Designing a nanobody against dephospho-CoA kinase

A surface that mixes hydrocarbon with charge poses a chemical problem: a binder has to cover the nonpolar parts without stranding polar groups away from water. This site on dephospho-CoA kinase from Actinomycetota is such a surface, with helices and loops that set leucine, valine and methionine among arginines, glutamates and exposed backbone.

Target sequence: MSRERRRIVAVGLTGGIGAGKSTALALFAELGALTLSADGLVHDLYSRSKVSGRVAAHFGPDVLDANGAIDRSRLAEMVRGQREELAWLEGLVHPLVARDIRGRLREAPGGTVVICEVPLLFEAGHEALFDLIVTVEAGADSRRRRSTHRFDLDQFSELEAMQASSETRVQRSDMAFFNDGDLDGLRGFVREVYDRATELLKEGR

Starting nanobody (VHH) sequence: QLQLVESGGGLVQAGGSMRLSCAASRNIDGFYVGWHRQAPGKQRELVAKIRDTSTEYADSVKGRFTISRDNTKNTVYLQMNSLKVEDTAVYYCAATIPVLPKSYWGQGTQVTVSS

A model of the two together, with the target as the first chain:
Amino acid sequence: MSRERRRIVAVGLTGGIGAGKSTALALFAELGALTLSADGLVHDLYSRSKVSGRVAAHFGPDVLDANGAIDRSRLAEMVRGQREELAWLEGLVHPLVARDIRGRLREAPGGTVVICEVPLLFEAGHEALFDLIVTVEAGADSRRRRSTHRFDLDQFSELEAMQASSETRVQRSDMAFFNDGDLDGLRGFVREVYDRATELLKEGR
Amino acid sequence: QLQLVESGGGLVQAGGSMRLSCAASRNIDGFYVGWHRQAPGKQRELVAKIRDTSTEYADSVKGRFTISRDNTKNTVYLQMNSLKVEDTAVYYCAATIPVLPKSYWGQGTQVTVSS
């Protein structure tokens, strides 16, 4: 009966902003999944002293405000038109987000299906963190109506500008659901994903 | 300080074409640049975006609109063909620095499509 067991199964949940990822997360939790969100991690990174130290070592101390935190407007000026500097910053931030997610996955109890919401999963190259990648999509008008109470319009627009298309996310995901408002449909999709993840837990590497 | 200035809007007959320009006051290489529109009584929506050579479009404009950039002029264009009355809106240019993130917006240009 001995085989190399998966300790956990990590599921990356992505999808258009406002497509229903929060509802999907709640449904996964009802089934017994551990749920995590990577939303806001980039902002949190810039507040960490190790990160601000690395950024200041590269760009100089003028990137810091009077409190020693990163001044994002000054950082924006330092990368504007400087392709290598933007690439350097991307090369710092994306791996640090991945490290945070991996740390959270390592803390999960053995035998757990973990659903991690990652709005920029493909854009940041985080695919390798997950055993299964799934996406929830909706039409643009539906996404905006669902999101107007959760995000200010600038935050919505920034995420929308950075996200790959719905078509690209569907093509690159293992499973996809188009959420046009039917909760029963979303519940069925969530069950299907959870069952798939549970089967992966039983399989060896 | 980065400024974006849209131009090229105006009145056009349905079925016609129009080209919008978004001139950046400073270099925006590596940024996501997008065209958004806001029709009367509706919320602002992204219609097209570009980063480097990668382009993406809203379903409602695919095949009719083309976004492009001229890095030598720090300008991004939106070519709008086969215009429909429902394309009537104020069109805004926005540039977003990834990984910050930080966005900059133009003041908008009116596009009116008459039947």

Every structure and binding effect described here is computed, not measured. Residues are numbered sequentially along each chain, without an antibody numbering scheme.

In the starting model, the binder's CDR3 loop lies against the target's helices, CDR1 meets the target around Arg80, and CDR2 reaches the target's 160–165 segment. Each mutant is made from the working design, the best so far, and compared with it. All substitutions are in the binder.

1. Val99Gln changes a CDR3 valine that rests against the target's Leu89, Glu90 and Val93 and hydrogen-bonds through its backbone to Tyr46. The mutant is a much poorer predicted binder and is dropped. It has no reliable modelled placement on the target. A likely reason is that glutamine brings a longer, polar side chain into a largely nonpolar space.

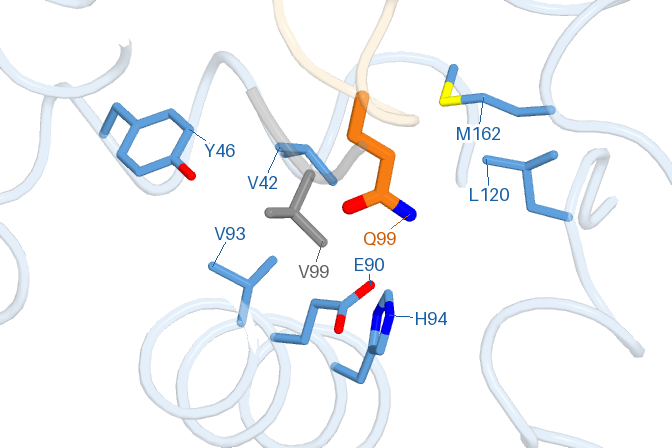
Val99Gln is overlaid on the earlier pose near target Tyr46, Glu90 and Val93, with the old side chain gray, the new one orange and target residues blue. Dashes in these pictures mark polar contacts in a single prediction; a bond that most other predictions lack is treated as absent in the text.

2. Gly30Trp+Ile97Lys replaces a CDR1 glycine that grazes target Arg83 and Leu86, and a CDR3 isoleucine that touches target Ala76. Predicted affinity is far lower, so the starting design stays. No dependable complex emerges. The tryptophan may be too bulky, or the lysine's charge may be unwelcome, but their effects cannot be separated.

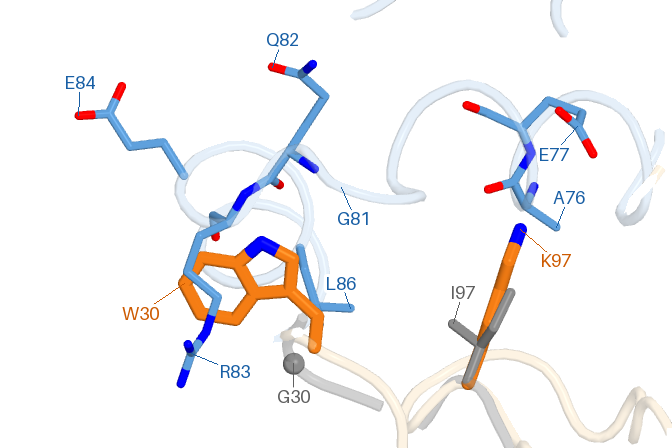
Gly30Trp+Ile97Lys is overlaid on the earlier pose beside target Ala76, Arg83 and Leu86.

3. Pro98Ile alters a CDR3 proline lying against target Leu86. The substitution is predicted to strengthen binding and enters the working design. Ile98 meets target Glu123 and Met162 instead, and its branched hydrocarbon probably suits the methionine. Other contacts shift and may contribute: binder Arg44 gains a salt bridge to target Glu160, while binder Ile97 leaves target Ala76 and binder Tyr32 leaves Met162.

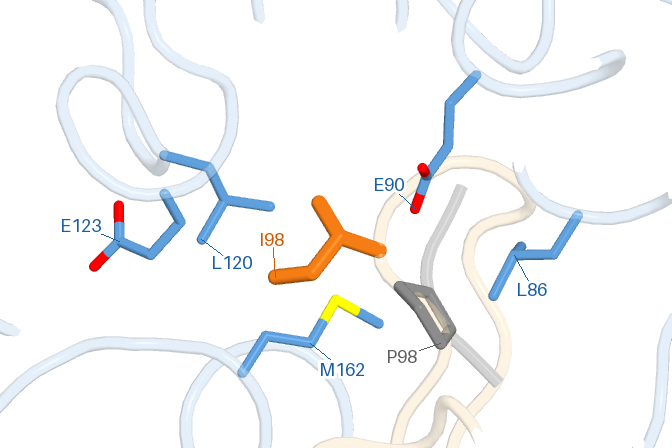
Pro98Ile is shown with target Leu86, Glu123 and Met162.

4. Gly30Asn adds a side chain where CDR1 only brushes target Arg83 and Leu86. This mutant is a better predicted binder and is carried forward. Asn30 hydrogen-bonds to the backbone of target Val79 and Gly81 and fits against Gly81, Arg83 and Leu86. Its small amide seems well matched to a loop whose backbone offers polar partners.

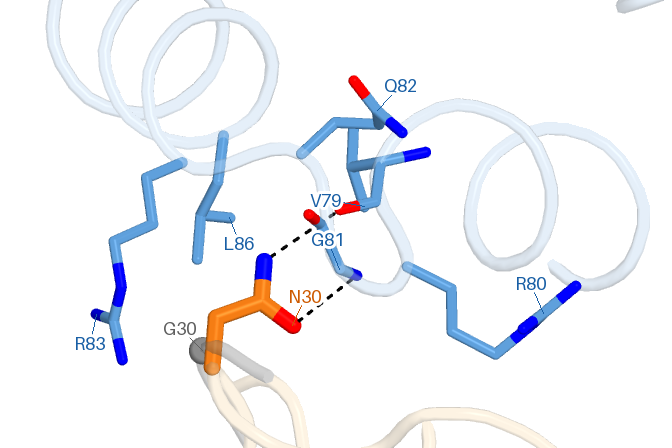
Gly30Asn is shown with target Val79, Gly81, Arg83 and Leu86.

5. Ala94Ile enlarges a residue at the base of CDR3 that just reaches target Ala161. Predicted affinity is lower, and alanine stays. Ile94 makes fuller contact with Ala161, but binder Trp105 loses its hydrogen bond to the backbone of target Ser157 and its contact with Glu160. The extra bulk apparently costs more nearby than it gains locally.

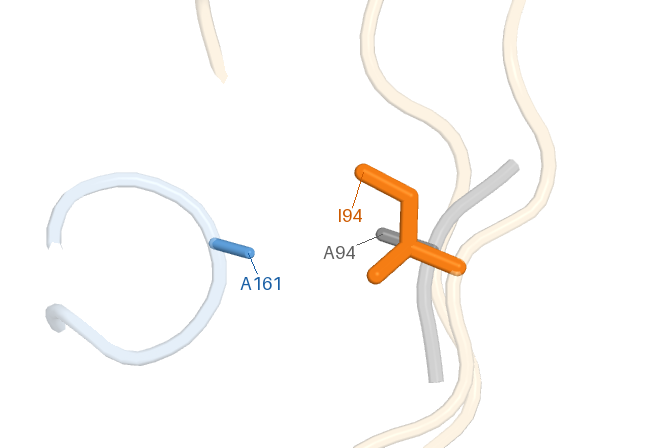
Ala94Ile is shown beside target Ala161.

6. Thr96Val+Ser103Gly removes two CDR3 hydroxyls, from a threonine touching target Ala161 and Met162 and a serine touching target Glu158. The pair is predicted to weaken binding and is set aside. The nanobody is modelled in a different position, with Val96 against target Ala56 and Pro61, and Gly103 skimming target Pro61 and Leu64. Lost polarity or added flexibility might unsettle the loop, though neither substitution can be blamed alone.

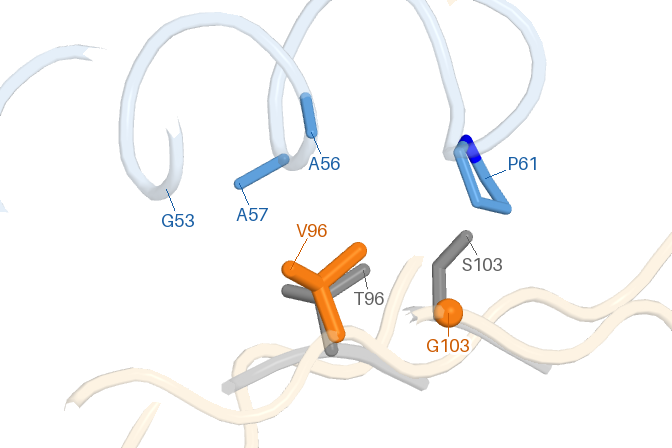
Thr96Val+Ser103Gly is shown near target Ala56 and Pro61, with the earlier binder overlaid on the mutant's pose.

7. Val99Ser shrinks the valine, which now sits among target Leu89, Glu90, Val93 and His94. The result is a far poorer predicted binder, and valine is retained. The mutant cannot be placed with any certainty. Since short serine fares like long glutamine, excess length cannot be the whole explanation, and the loss of nonpolar packing is the likelier common cause.

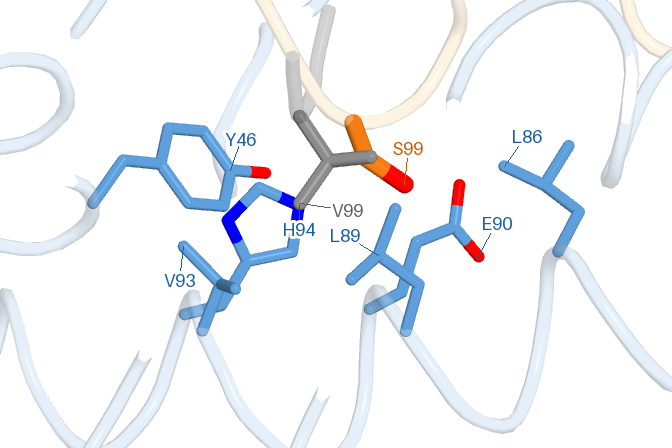
Val99Ser is overlaid on the earlier pose among target Leu89, Glu90, Val93 and His94.

8. Lys102Ser shortens a CDR3 lysine that hydrogen-bonds to target Ser73. Predicted affinity is much lower, leaving the working design as it was. There is no trustworthy bound structure to inspect. Serine lacks both lysine's charged tip and its long hydrocarbon stem, so either loss could be responsible on this evidence.

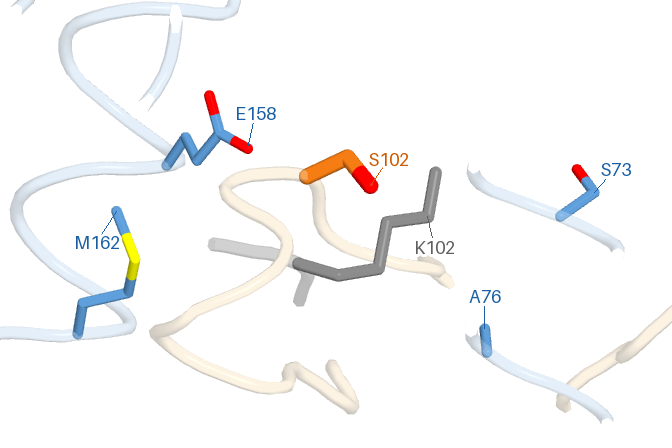
Lys102Ser is shown with target Ser73, Ala76 and Glu158.

9. Lys49Phe replaces a CDR2 lysine that hydrogen-bonds to the backbone of target Ala161, Met162 and Gln163. It is predicted to weaken binding greatly and is discarded. The model settles on no convincing arrangement. An ammonium group can donate hydrogen bonds to clustered carbonyl oxygens, whereas a phenyl ring would presumably crowd them and leave them unpaired.

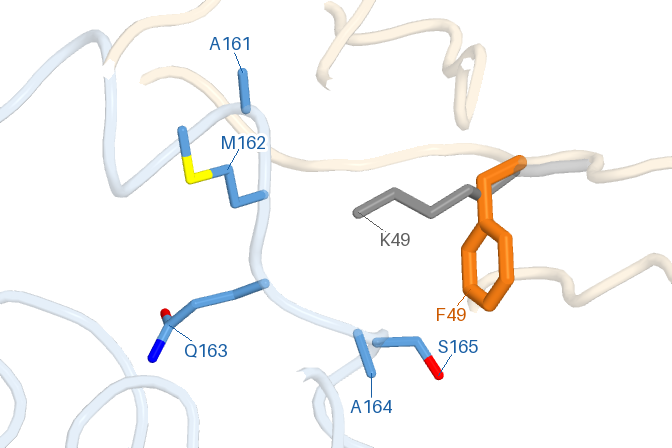
Lys49Phe is overlaid on the earlier pose beside target Ala161, Met162 and Gln163.

10. Ile98Asn puts an amide of similar size in place of the isoleucine touching target Glu123 and Met162. The mutant is a poorer predicted binder, so Ile98 remains. Asn98 keeps the contact with Met162 but loses Glu123, while binder His36 and Lys102 pick up contacts elsewhere. Taken with the proline comparison, this suggests a preference for a nonpolar side chain with some reach.

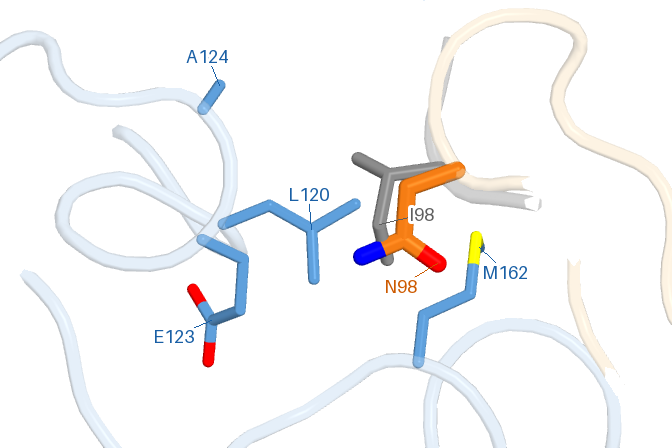
Ile98Asn is shown with target Leu120, Glu123, Ala124 and Met162.

11. Lys102Leu exchanges the lysine bonded to target Ser73 for a pure hydrocarbon side chain. Predicted affinity is about the same, and the working design keeps lysine. Leu102 gives up the hydrogen bond and leans on target Arg72, while binder His36 reaches target Glu160. Because leucine is tolerated and serine is not, hydrocarbon bulk probably matters more here than charge.

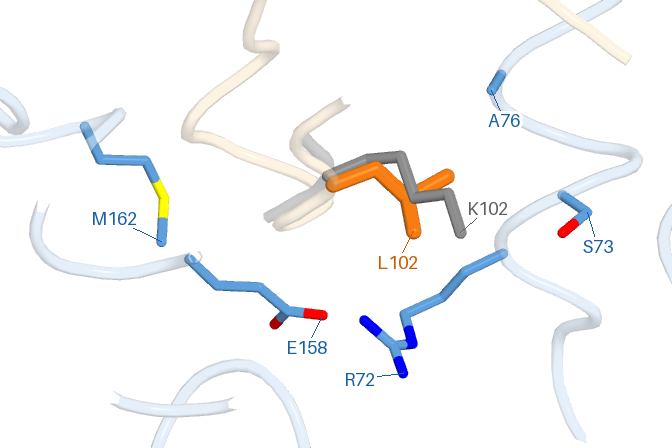
Lys102Leu is shown with target Arg72, Ser73 and Ala76.

12. Ala94Lys introduces a long, charged side chain where alanine lightly touches target Ala161. The mutant is a much poorer predicted binder and is not kept. Its position on the target is unresolved. Isoleucine and lysine both point to limited room here, and lysine may add the cost of burying a charge.

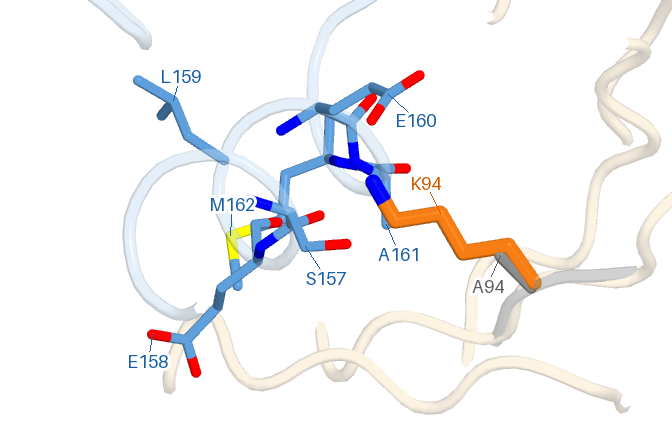
Ala94Lys is overlaid on the earlier pose near target Ser157, Glu160 and Ala161.

13. Ala58Lys+Val99Tyr changes a CDR2 alanine at the fringe of target Glu167, along with the valine beside target Leu89 and Val93. Together they are predicted to weaken binding sharply, and neither is adopted. No credible complex is found. Tyrosine may overfill the valine's space, in keeping with that position's sensitivity, but Lys58 could also contribute.

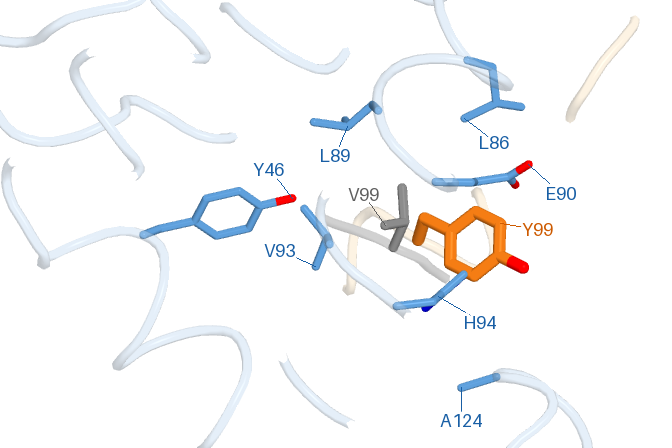
Val99Tyr is overlaid on the earlier pose among target Tyr46, Leu89, Val93 and His94.

14. Arg51Lys+Ser103Ala alters a CDR2 arginine salt-bridged to target Glu90 and the serine resting on target Glu158. Predicted affinity is higher, and both substitutions join the working design. Lys51 scarcely reaches Glu90, Ala103 still touches Glu158, and binder Pro101 gains contact with target His43. With a salt bridge lost, the contacts do not clearly explain the gain, and neither substitution can take the credit alone.

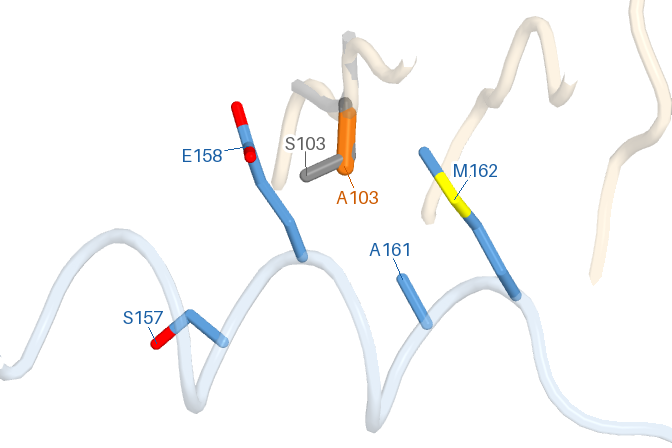
Ser103Ala is shown with target Ser157, Glu158, Ala161 and Met162.

15. Val99Glu places a carboxylate where valine nestles against target Leu89, Glu90, Val93 and His94. Predicted affinity is far lower, so Val99 stays. The mutant has no well-defined binding position. Glutamate would probably have to shed water in nonpolar surroundings while approaching the like charge of Glu90.

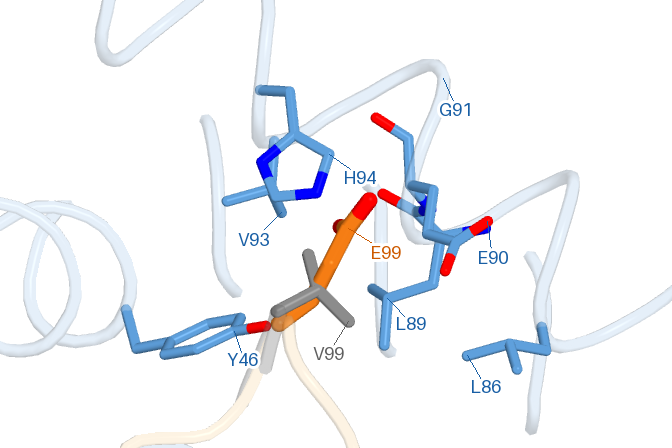
Val99Glu is overlaid on the earlier pose among target Leu89, Glu90, Val93 and His94.

16. Leu100Ile moves the branch point of a CDR3 side chain lying on target Leu75 and Ala76. The mutant is a better predicted binder and becomes the working design. Ile100 keeps those partners and also rests against target Arg72, while binder Lys102 gains contact with Ala76. The two isomers are alike in size and polarity, so a closer fit of shape is the likely reason.

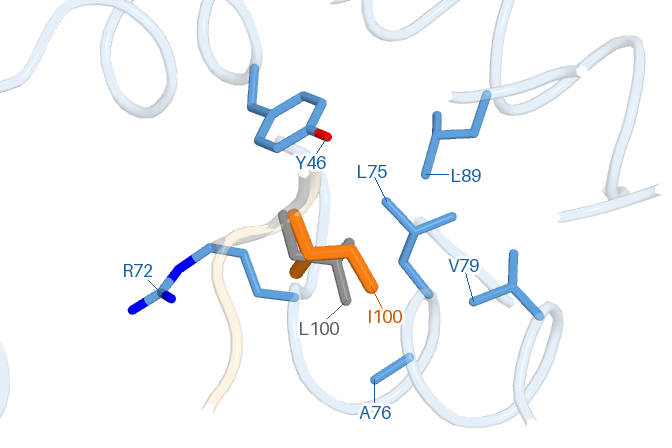
Leu100Ile is shown with target Tyr46, Arg72, Leu75 and Ala76.

The best design overall carries Gly30Asn+Arg51Lys+Pro98Ile+Leu100Ile+Ser103Ala. It is a far better predicted binder than the starting nanobody, and its interface is modelled with confidence.

Final sequence: QLQLVESGGGLVQAGGSMRLSCAASRNIDNFYVGWHRQAPGKQRELVAKIKDTSTEYADSVKGRFTISRDNTKNTVYLQMNSLKVEDTAVYYCAATIIVIPKAYWGQGTQVTVSS

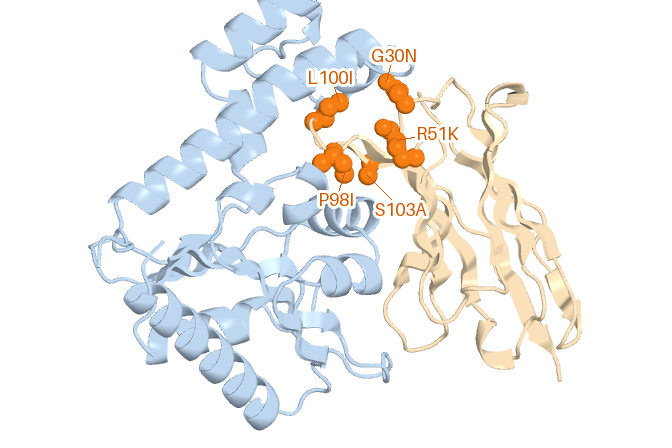
The whole final complex is shown with the target pale blue, the binder pale orange and the side chains that differ from the start as orange spheres.

For this target, the predictions favor a nonpolar CDR3 tip with carefully matched shapes. Binder Ile98 covers target Glu123, Ala124 and Met162, binder Val99 sits against target Leu89, Glu90, Val93 and His94, and binder Ile100 meets target Arg72, Leu75 and Ala76. Binder position 102 appears to need a substantial hydrocarbon portion, which either lysine or leucine supplies.

Around that core, they favor hydrogen-bond donors facing the target's backbone: binder Asn30 at target Val79 and Gly81, and binder Lys49 at target Ala161 through Gln163. The binder's Lys51 and Ala103 are supported only as a pair. Modelled salt bridges from binder Arg26, Arg44 and Asp52 to target Glu77, Glu160 and Arg83, respectively, also line the interface, although no substitution tests them.

The predictions argue against polar or charged side chains at binder position 99, asparagine at 98, serine at 102, phenylalanine at 49 and bulky replacements for Ala94. They also disfavor Gly30Trp+Ile97Lys, Thr96Val+Ser103Gly and Ala58Lys+Val99Tyr as combinations.